# Tuning an antibody Fv against expansin-like protein 9

The starting design is an antibody Fv modelled on the surface of its target, the expansin-like EG45 domain of expansin-like protein 9 from Dictyostelium discoideum.

Target: LSNCGQARAEPTFKQSENGGQCQLPPPSIGTAALSLSAFNGGARCGQCYELTGPLGKTVVMVTDGCNSGEACTQKDLFNFIISNKDFDKIGNSSSYVNIYSLGYQEVSCGFLGN

Starting design: VH: QITLKESGPTLVKPTQTLTLTCTFSGFSDDDSVRRYSWIRQPPGKALEWLASIWLDILATYNPSLKSRLTVTKDTSKNQVVLTMTNMDPVDTATYYCARKGGFYWAYWGQGTLVTVSS VL: DIQMTQSPSSLSTSVGDRVTITCRASQDVSNRLAWYQQKPGKAPKLLIYDASSLQSGVASRFSGSGSGTDFTFTISSLQPEDVATYFCQQSYGYTLTFGQGTKLEIK

Co-folded model of the target and the binder:
Amino acid sequence: LSNCGQARAEPTFKQSENGGQCQLPPPSIGTAALSLSAFNGGARCGQCYELTGPLGKTVVMVTDGCNSGEACTQKDLFNFIISNKDFDKIGNSSSYVNIYSLGYQEVSCGFLGN
Amino acid sequence: QITLKESGPTLVKPTQTLTLTCTFSGFSDDDSVRRYSWIRQPPGKALEWLASIWLDILATYNPSLKSRLTVTKDTSKNQVVLTMTNMDPVDTATYYCARKGGFYWAYWGQGTLVTVSS
Amino acid sequence: DIQMTQSPSSLSTSVGDRVTITCRASQDVSNRLAWYQQKPGKAPKLLIYDASSLQSGVASRFSGSGSGTDFTFTISSLQPEDVATYFCQQSYGYTLTFGQGTKLEIK
């Protein structure tokens, strides 16, 4: 699995209280769901990614696969679904329009989970 | 070949702190789900979950026991360590460590019986 | 917290008989339910995951069904080596809860 590349991002992710498809307790940083191709049956669960968009950077942990939307089942599509809070750090804060090309890089999840 | 093995004392006195170590081997770098749990079983009784450690850093605990438990992982030694304080005779049980295979607990150690008595 | 209630608590039957064990969750767990076999002095062995999927290397006489709150585990034709305790486990979230187990014996 690639640890860096180009992807899409869309806003309005709400983290599942039951741990999502990864069955993870909530981490102290923002979380993301992935399009199913990128999710790859959970292979990216718990991995942290720095996303670089037009307005800046954020770090998210993958905790889920998507459950709806055109991008969810599209073959070979890498799409991050992230919270509006994280989206504000990388995208146009005056609108929540999908980002169709942004950089991603796997990074350490950092220090201890809070 | 994937293995897990519990080690630690087999006899503990009431009020003492129990420290158990789960040593694991045989997992490949492909395994993106690194989730270990401690589960105990009193003689003749049901299994009871104690604690889990996720991704080497995220610990969760059985709420009824959380004040007594700490779980950590030593990645340099392939070990998951459980600490349980203020042991009582009701804590006598076989203690197992387990690891997820996929989304279910497919890999279990043999278990170690810990007896708590004066 | 999700409680799992299993029945019966024990069962004695004959080789070749059909065995049925049930498990009820206190809330909807979708299909996130596993069944384990535990022989005396041994660690549990995973048999069924996602309510009805057979784990690799497990005999086809074992099966599971159900979703939501009500789940059933079946041995289609009991064999002597199936003497064990069987229990369910919910895997809906990140906590773990187990049924109290069903001790299966041969008459």

Numbering runs sequentially along each chain, and binder residues are marked VH or VL. Every structure and binding outcome here is a computer prediction, not a measurement.

The Fv sits mainly on the target loop from N18 to P27. VH W54 and VL Y94 both lie against its nonpolar L24 and P25, while VH F103 and the backbone of VL S91 hold its Q23. Nearby, VH L55 covers target strand residues G46 and M61, and VH S32 and VH R35 hydrogen-bond to the target's backbone. This design is the current lead until a trial improves on it.

## Trial 1

Q: Before VH W54T, VH F103T and VL G93L go on the order sheet, are they predicted to hurt binding?

A: Yes, predicted binding suffers. The variant cannot be placed reliably on the target. Small threonines replace the rings that cover target Q23, L24 and P25, which plausibly costs buried surface, although the three swaps cannot be judged separately.

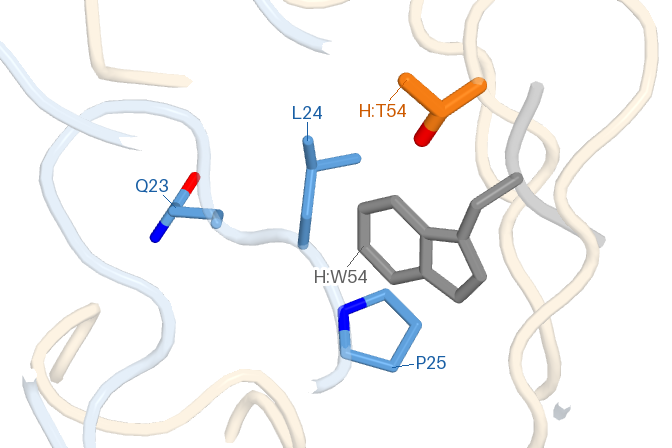
VH W54T is shown with the old side chain in gray, the new one in orange, and target Q23, L24 and P25 in blue. Throughout, dashed lines are the polar contacts of just the one model drawn; the text follows the consensus of the predictions, so the two can differ.

## Trial 2

Q: Does the VL Y94F variant show higher predicted affinity than the current lead?

A: No, predicted affinity is diminished. The CDR-L3 tyrosine rests against target N18, L24, P25 and P26. Phenylalanine lacks only its hydroxyl, suggesting that a polar edge is useful here, but there is no dependable structure to show how.

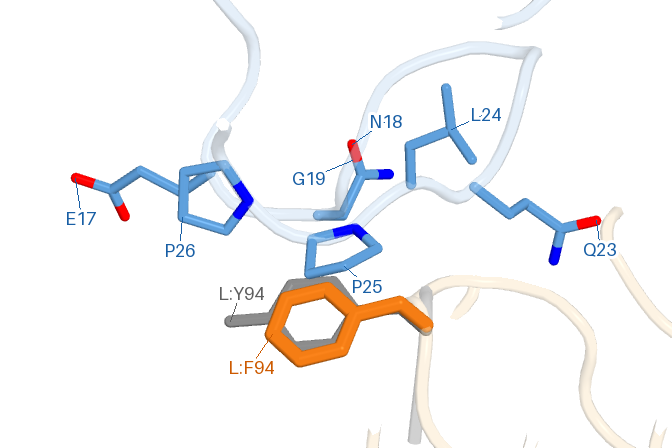
VL Y94F appears with target N18, L24, P25 and P26.

## Trial 3

Q: Is the Fv expected to bind worse after VH W54Y than the current lead does?

A: No, it is expected to bind better. Tyrosine keeps this CDR-H2 position against target L24 and P25. VH V33 gains contact with target C45, while VH R35 loses its contact with target L24. The smaller ring may let neighbouring loops settle more comfortably. This variant becomes the current lead.

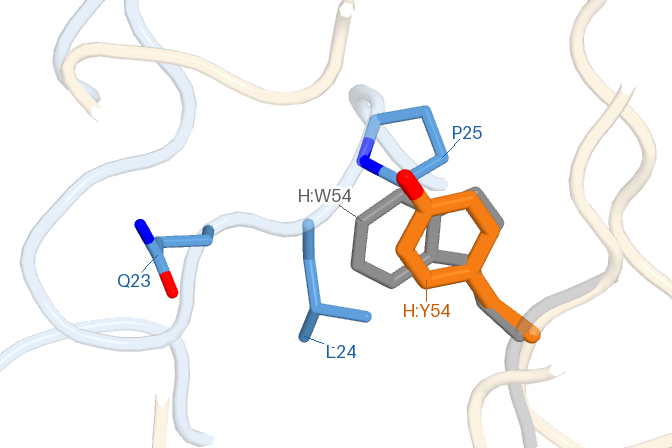
VH W54Y is drawn beside target Q23, L24 and P25.

## Trial 4

Q: Would ordering VL R32N, VL Y92H and VL Y94W together mean weaker predicted binding?

A: Yes, predicted binding weakens. The histidine adds a hydrogen bond to target N18, but the tryptophan gives up target N18 and G19. VH R35 and VH K100 also lose hydrogen bonds to target C22 and Q23, respectively. These losses may outweigh the new packing by VH I57 and VH L58.

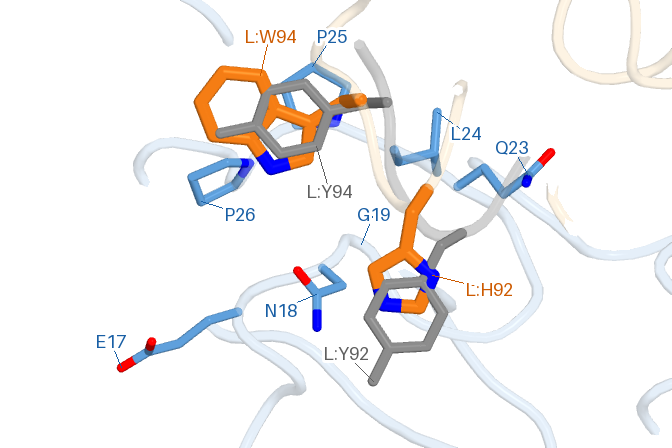
VL Y94W and VL Y92H are shown with target N18, G19 and Q23 through P26.

## Trial 5

Q: Do VH S32G, VL R32N and VL S91N enhance computed affinity over the current lead?

A: No, computed affinity is greatly diminished. In the lead, VH S32 hydrogen-bonds to the backbone of target C45, and the VL S91 backbone to target Q23. Glycine has no hydroxyl to offer and may loosen CDR-H1, but with three swaps and no credible docking, the cause stays open.

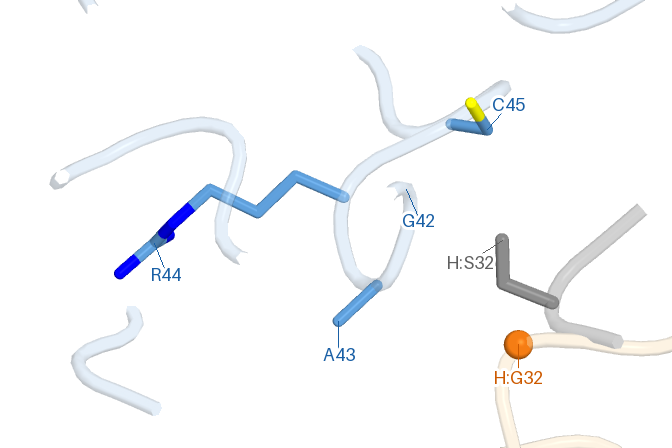
VH S32G appears with target G42, A43, R44 and C45.

## Trial 6

Q: Is the Fv a worse predicted binder than the current lead after VL Y94W alone?

A: Yes, it is predicted to bind far worse. The tyrosine spans target N18, G19 and L24 through P26, whereas this variant finds no settled position. The larger ring may fit poorly among these particular neighbours.

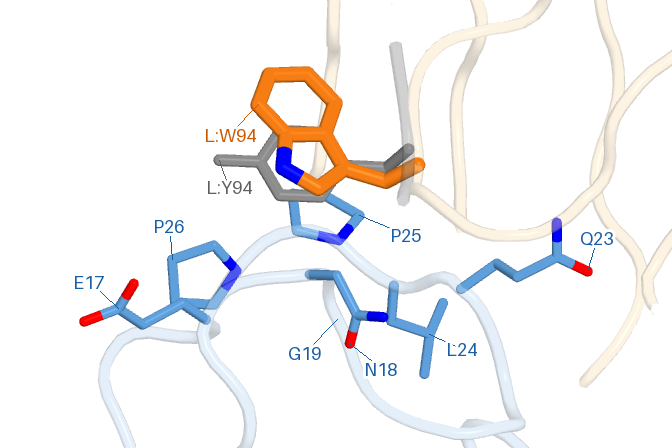
VL Y94W is drawn with target N18, G19, L24, P25 and P26.

## Trial 7

Q: Before VH Y54F, VH F103L and VL R32N are ordered, do they hurt modelled binding?

A: Yes, modelled binding suffers. The swaps remove a hydroxyl beside target L24 and P25, a ring against target C22 and Q23, and a positive charge in CDR-L1. The resulting complex is too uncertain to show which matters.

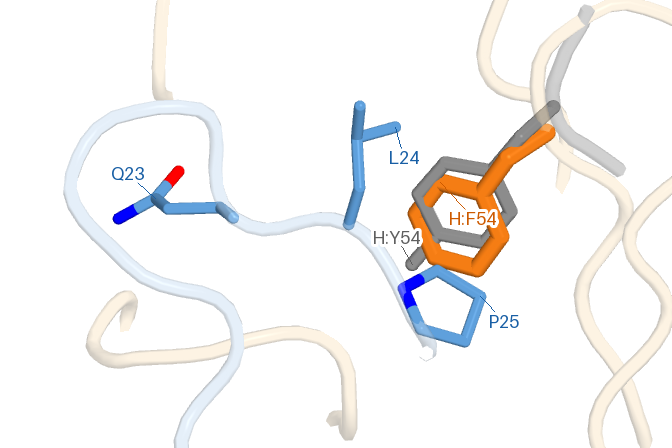
VH Y54F is shown beside target Q23, L24 and P25.

## Trial 8

Q: Does VH L55Y raise predicted affinity above that of the current lead?

A: No, predicted affinity falls sharply. Leucine fits against target G46 and M61, and with tyrosine no reliable arrangement emerges. A glycine in a strand offers mostly bare backbone, which may leave little give for a long, rigid ring.

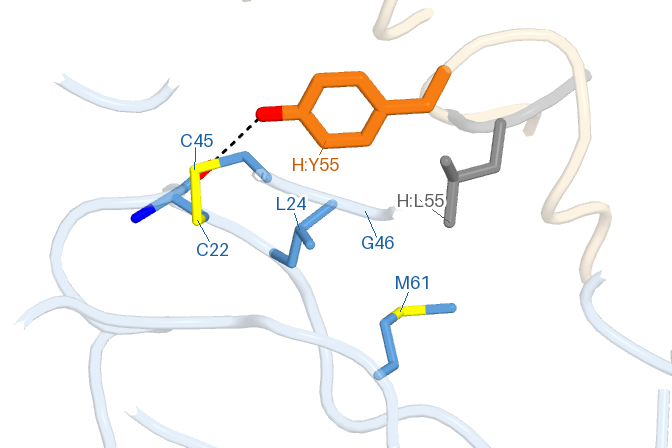
VH L55Y appears with target C22, L24, C45, G46 and M61.

## Trial 9

Q: Is binding expected to be worse with VH T60Y than in the current lead?

A: No, it is expected to be about the same. Threonine lies against target P25, while tyrosine only grazes it, suggesting that this contact contributes little. The swap is not kept.

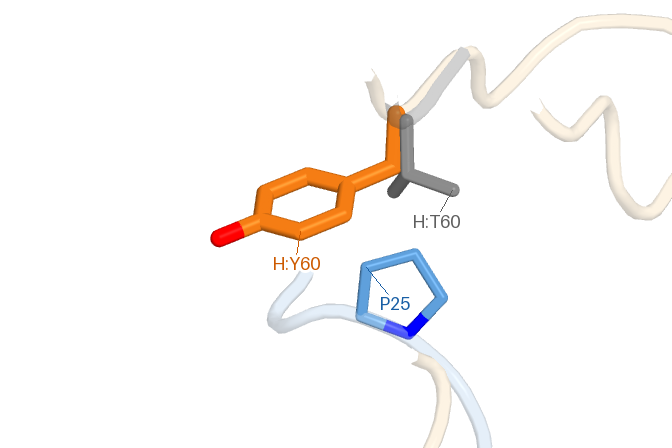
VH T60Y is drawn beside target P25.

## Trial 10

Q: If VL Y94M goes on the order sheet, does predicted binding suffer?

A: Probably, though the prediction leaves some doubt. Methionine keeps target N18, L24 and P25 but misses G19 and P26. VL S91 also loses its hydrogen bond to target Q23, and VL Y92 its contact with target N18. A flexible chain may brace CDR-L3 less well than a ring, and the tyrosine stays.

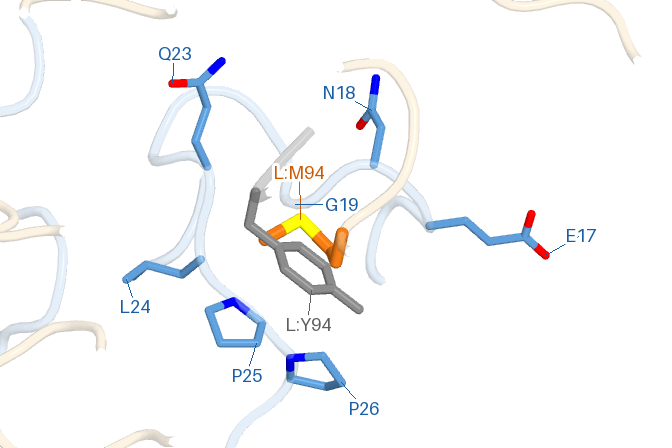
VL Y94M is shown with target N18, G19, L24, P25 and P26.

## Trial 11

Q: Does the VH I57S variant show enhanced computed affinity over the current lead?

A: No, computed affinity is much lower. The isoleucine touches target C109 in the starting design but has no lasting contact in the lead, and the variant cannot be docked with confidence. Contacts do not explain the loss; perhaps isoleucine supports the shape of CDR-H2.

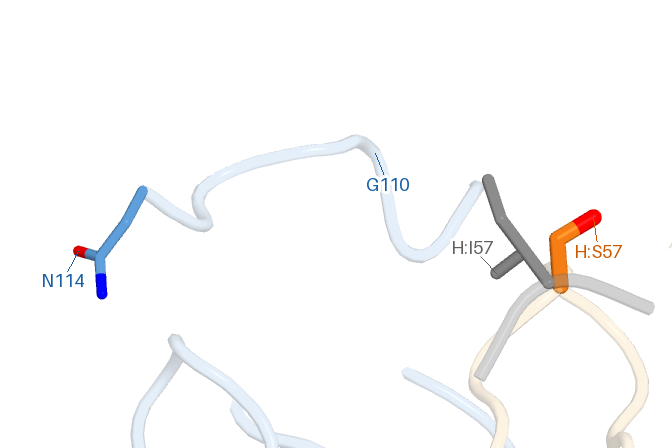
VH I57S appears with target G110 and N114.

## Trial 12

Q: Does VH L55R make a worse predicted binder than the current lead?

A: Yes, it is predicted to bind worse. Arginine brings length and charge to the spot where leucine meets target G46 and M61, and no clear binding mode results. Together with the tyrosine result, this suggests a preference for a compact, nonpolar side chain.

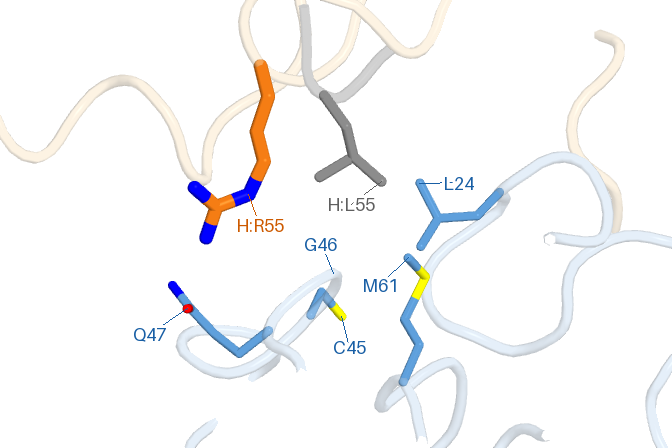
VH L55R is drawn with target L24, C45, G46, Q47 and M61.

## Trial 13

Q: Before VH T60S, VH G101K and VL Y94W go on the order sheet, are they predicted to hurt binding?

A: No, they are predicted to help. The serine retains target P25, the lysine makes no consistent target contact, and the tryptophan covers target L24 through P26 while releasing N18 and G19. VH R35 loses its hydrogen bond to target C22.

These contacts do not explain the gain. Since VL Y94W alone fares far worse, its effect appears to depend on one or both VH swaps. All three enter the current lead.

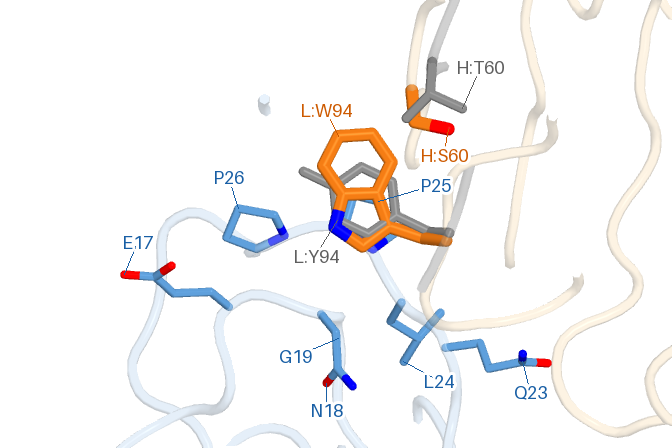
VL Y94W and VH T60S are shown with target N18, G19, L24, P25 and P26.

## Trial 14

Q: Does VL R32N alone enhance modelled affinity over the current lead?

A: No, modelled affinity drops steeply. The arginine has no stable target contact and the variant has no trustworthy placement, so contacts give no explanation. A role in charge balance or loop support is possible. This swap may also contribute to the losses in trials 4, 5 and 7.

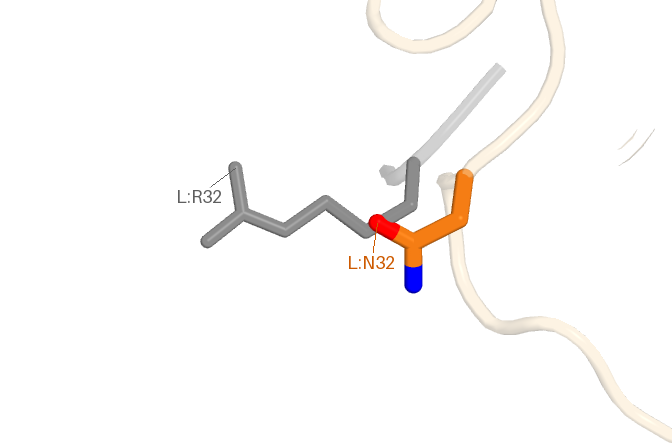
VL R32N is shown with no target residue close enough to draw.

## Trial 15

Q: Is the Fv expected to bind worse after VL S30N than the current lead does?

A: No, it is expected to bind about the same. Neither small polar side chain engages the target steadily. Elsewhere, VH R35 gains hydrogen bonds to target C22 and Q23, perhaps offsetting contacts lost by VH S32 and VH V33. The lead is unchanged.

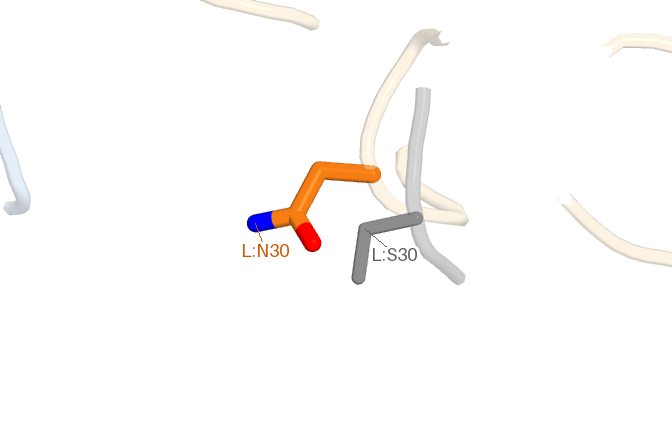
VL S30N appears without any target residue in drawing range.

## Trial 16

Q: Would putting VH L58W on the order sheet hurt predicted binding?

A: No, predicted binding improves. Leucine meets only target P25, whereas tryptophan reaches target L24, P25, P27, M61 and L112. Its broad ring seems to bridge the proline-rich loop and the adjoining nonpolar surface. VH R35 regains its hydrogen bond to target C22, though VL G93 loses one to target Q23. The swap joins the current lead.

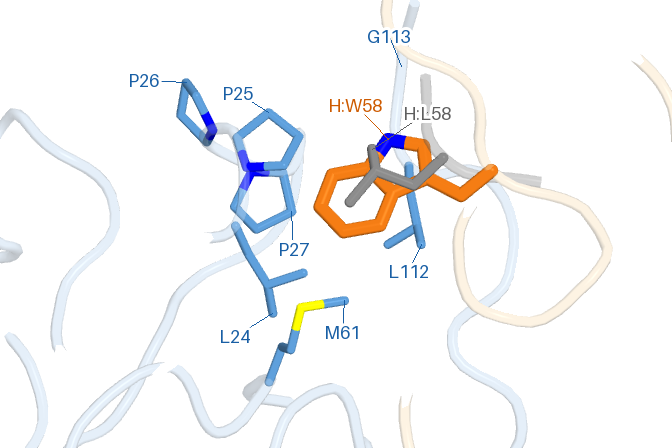
VH L58W is drawn with target L24 through P27, M61 and L112.

## Trial 17

Q: Do VH F103L, VL S91N and VL Y92H enhance predicted affinity over the current lead?

A: No, predicted affinity is comparable. Leucine still lies against target Q23, and histidine against target N18. The hydrogen bond from VL position 91 to target Q23 survives, likely because it uses the binder's backbone. These swaps are not carried forward.

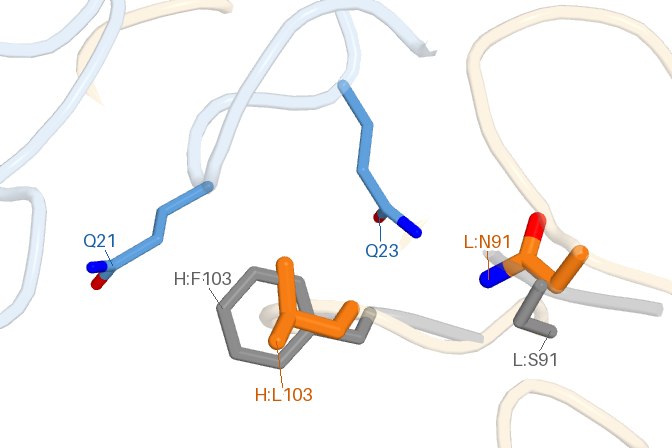
VH F103L and VL S91N are shown with target Q21 and Q23.

## The final design and what the target wants

The best design comes from trial 16 and carries VH W54Y, VH L58W, VH T60S, VH G101K and VL Y94W. It is predicted to bind far better than the start, with moderate confidence in the modelled interface.

Final design: VH: QITLKESGPTLVKPTQTLTLTCTFSGFSDDDSVRRYSWIRQPPGKALEWLASIYLDIWASYNPSLKSRLTVTKDTSKNQVVLTMTNMDPVDTATYYCARKKGFYWAYWGQGTLVTVSS VL: DIQMTQSPSSLSTSVGDRVTITCRASQDVSNRLAWYQQKPGKAPKLLIYDASSLQSGVASRFSGSGSGTDFTFTISSLQPEDVATYFCQQSYGWTLTFGQGTKLEIK

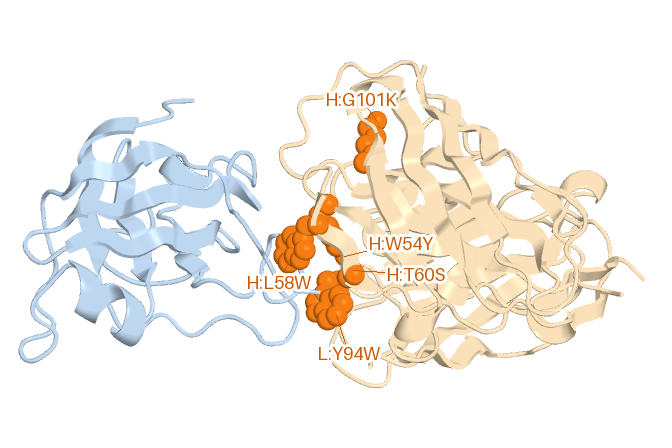
The whole final complex shows the target in pale blue and the binder in pale orange, with side chains that differ from the start as orange spheres.

The predictions favor aromatic rings gathered around target L24 and P25: tyrosine at VH 54, tryptophan at VH 58 reaching toward target M61 and L112, and tyrosine or tryptophan at VL 94. That last tryptophan is favored only alongside VH S60 and VH K101. Against target G46, leucine at VH 55 is preferred to a bulkier or charged residue.

Around this nonpolar centre, the modelled interface uses polar side chains. VH S32 and VH R35 hydrogen-bond to the target's backbone, while VH K100 and the VL S91 backbone hold target Q23. VH 103 and VL 92 supply packing against target Q23 and N18, and tolerate leucine and histidine in the combination of trial 17.

The predictions argue against phenylalanine, and probably methionine, at VL 94. They also favor keeping VH I57 and VL R32, since replacing a residue with no steady target contact can still cost a great deal of predicted affinity.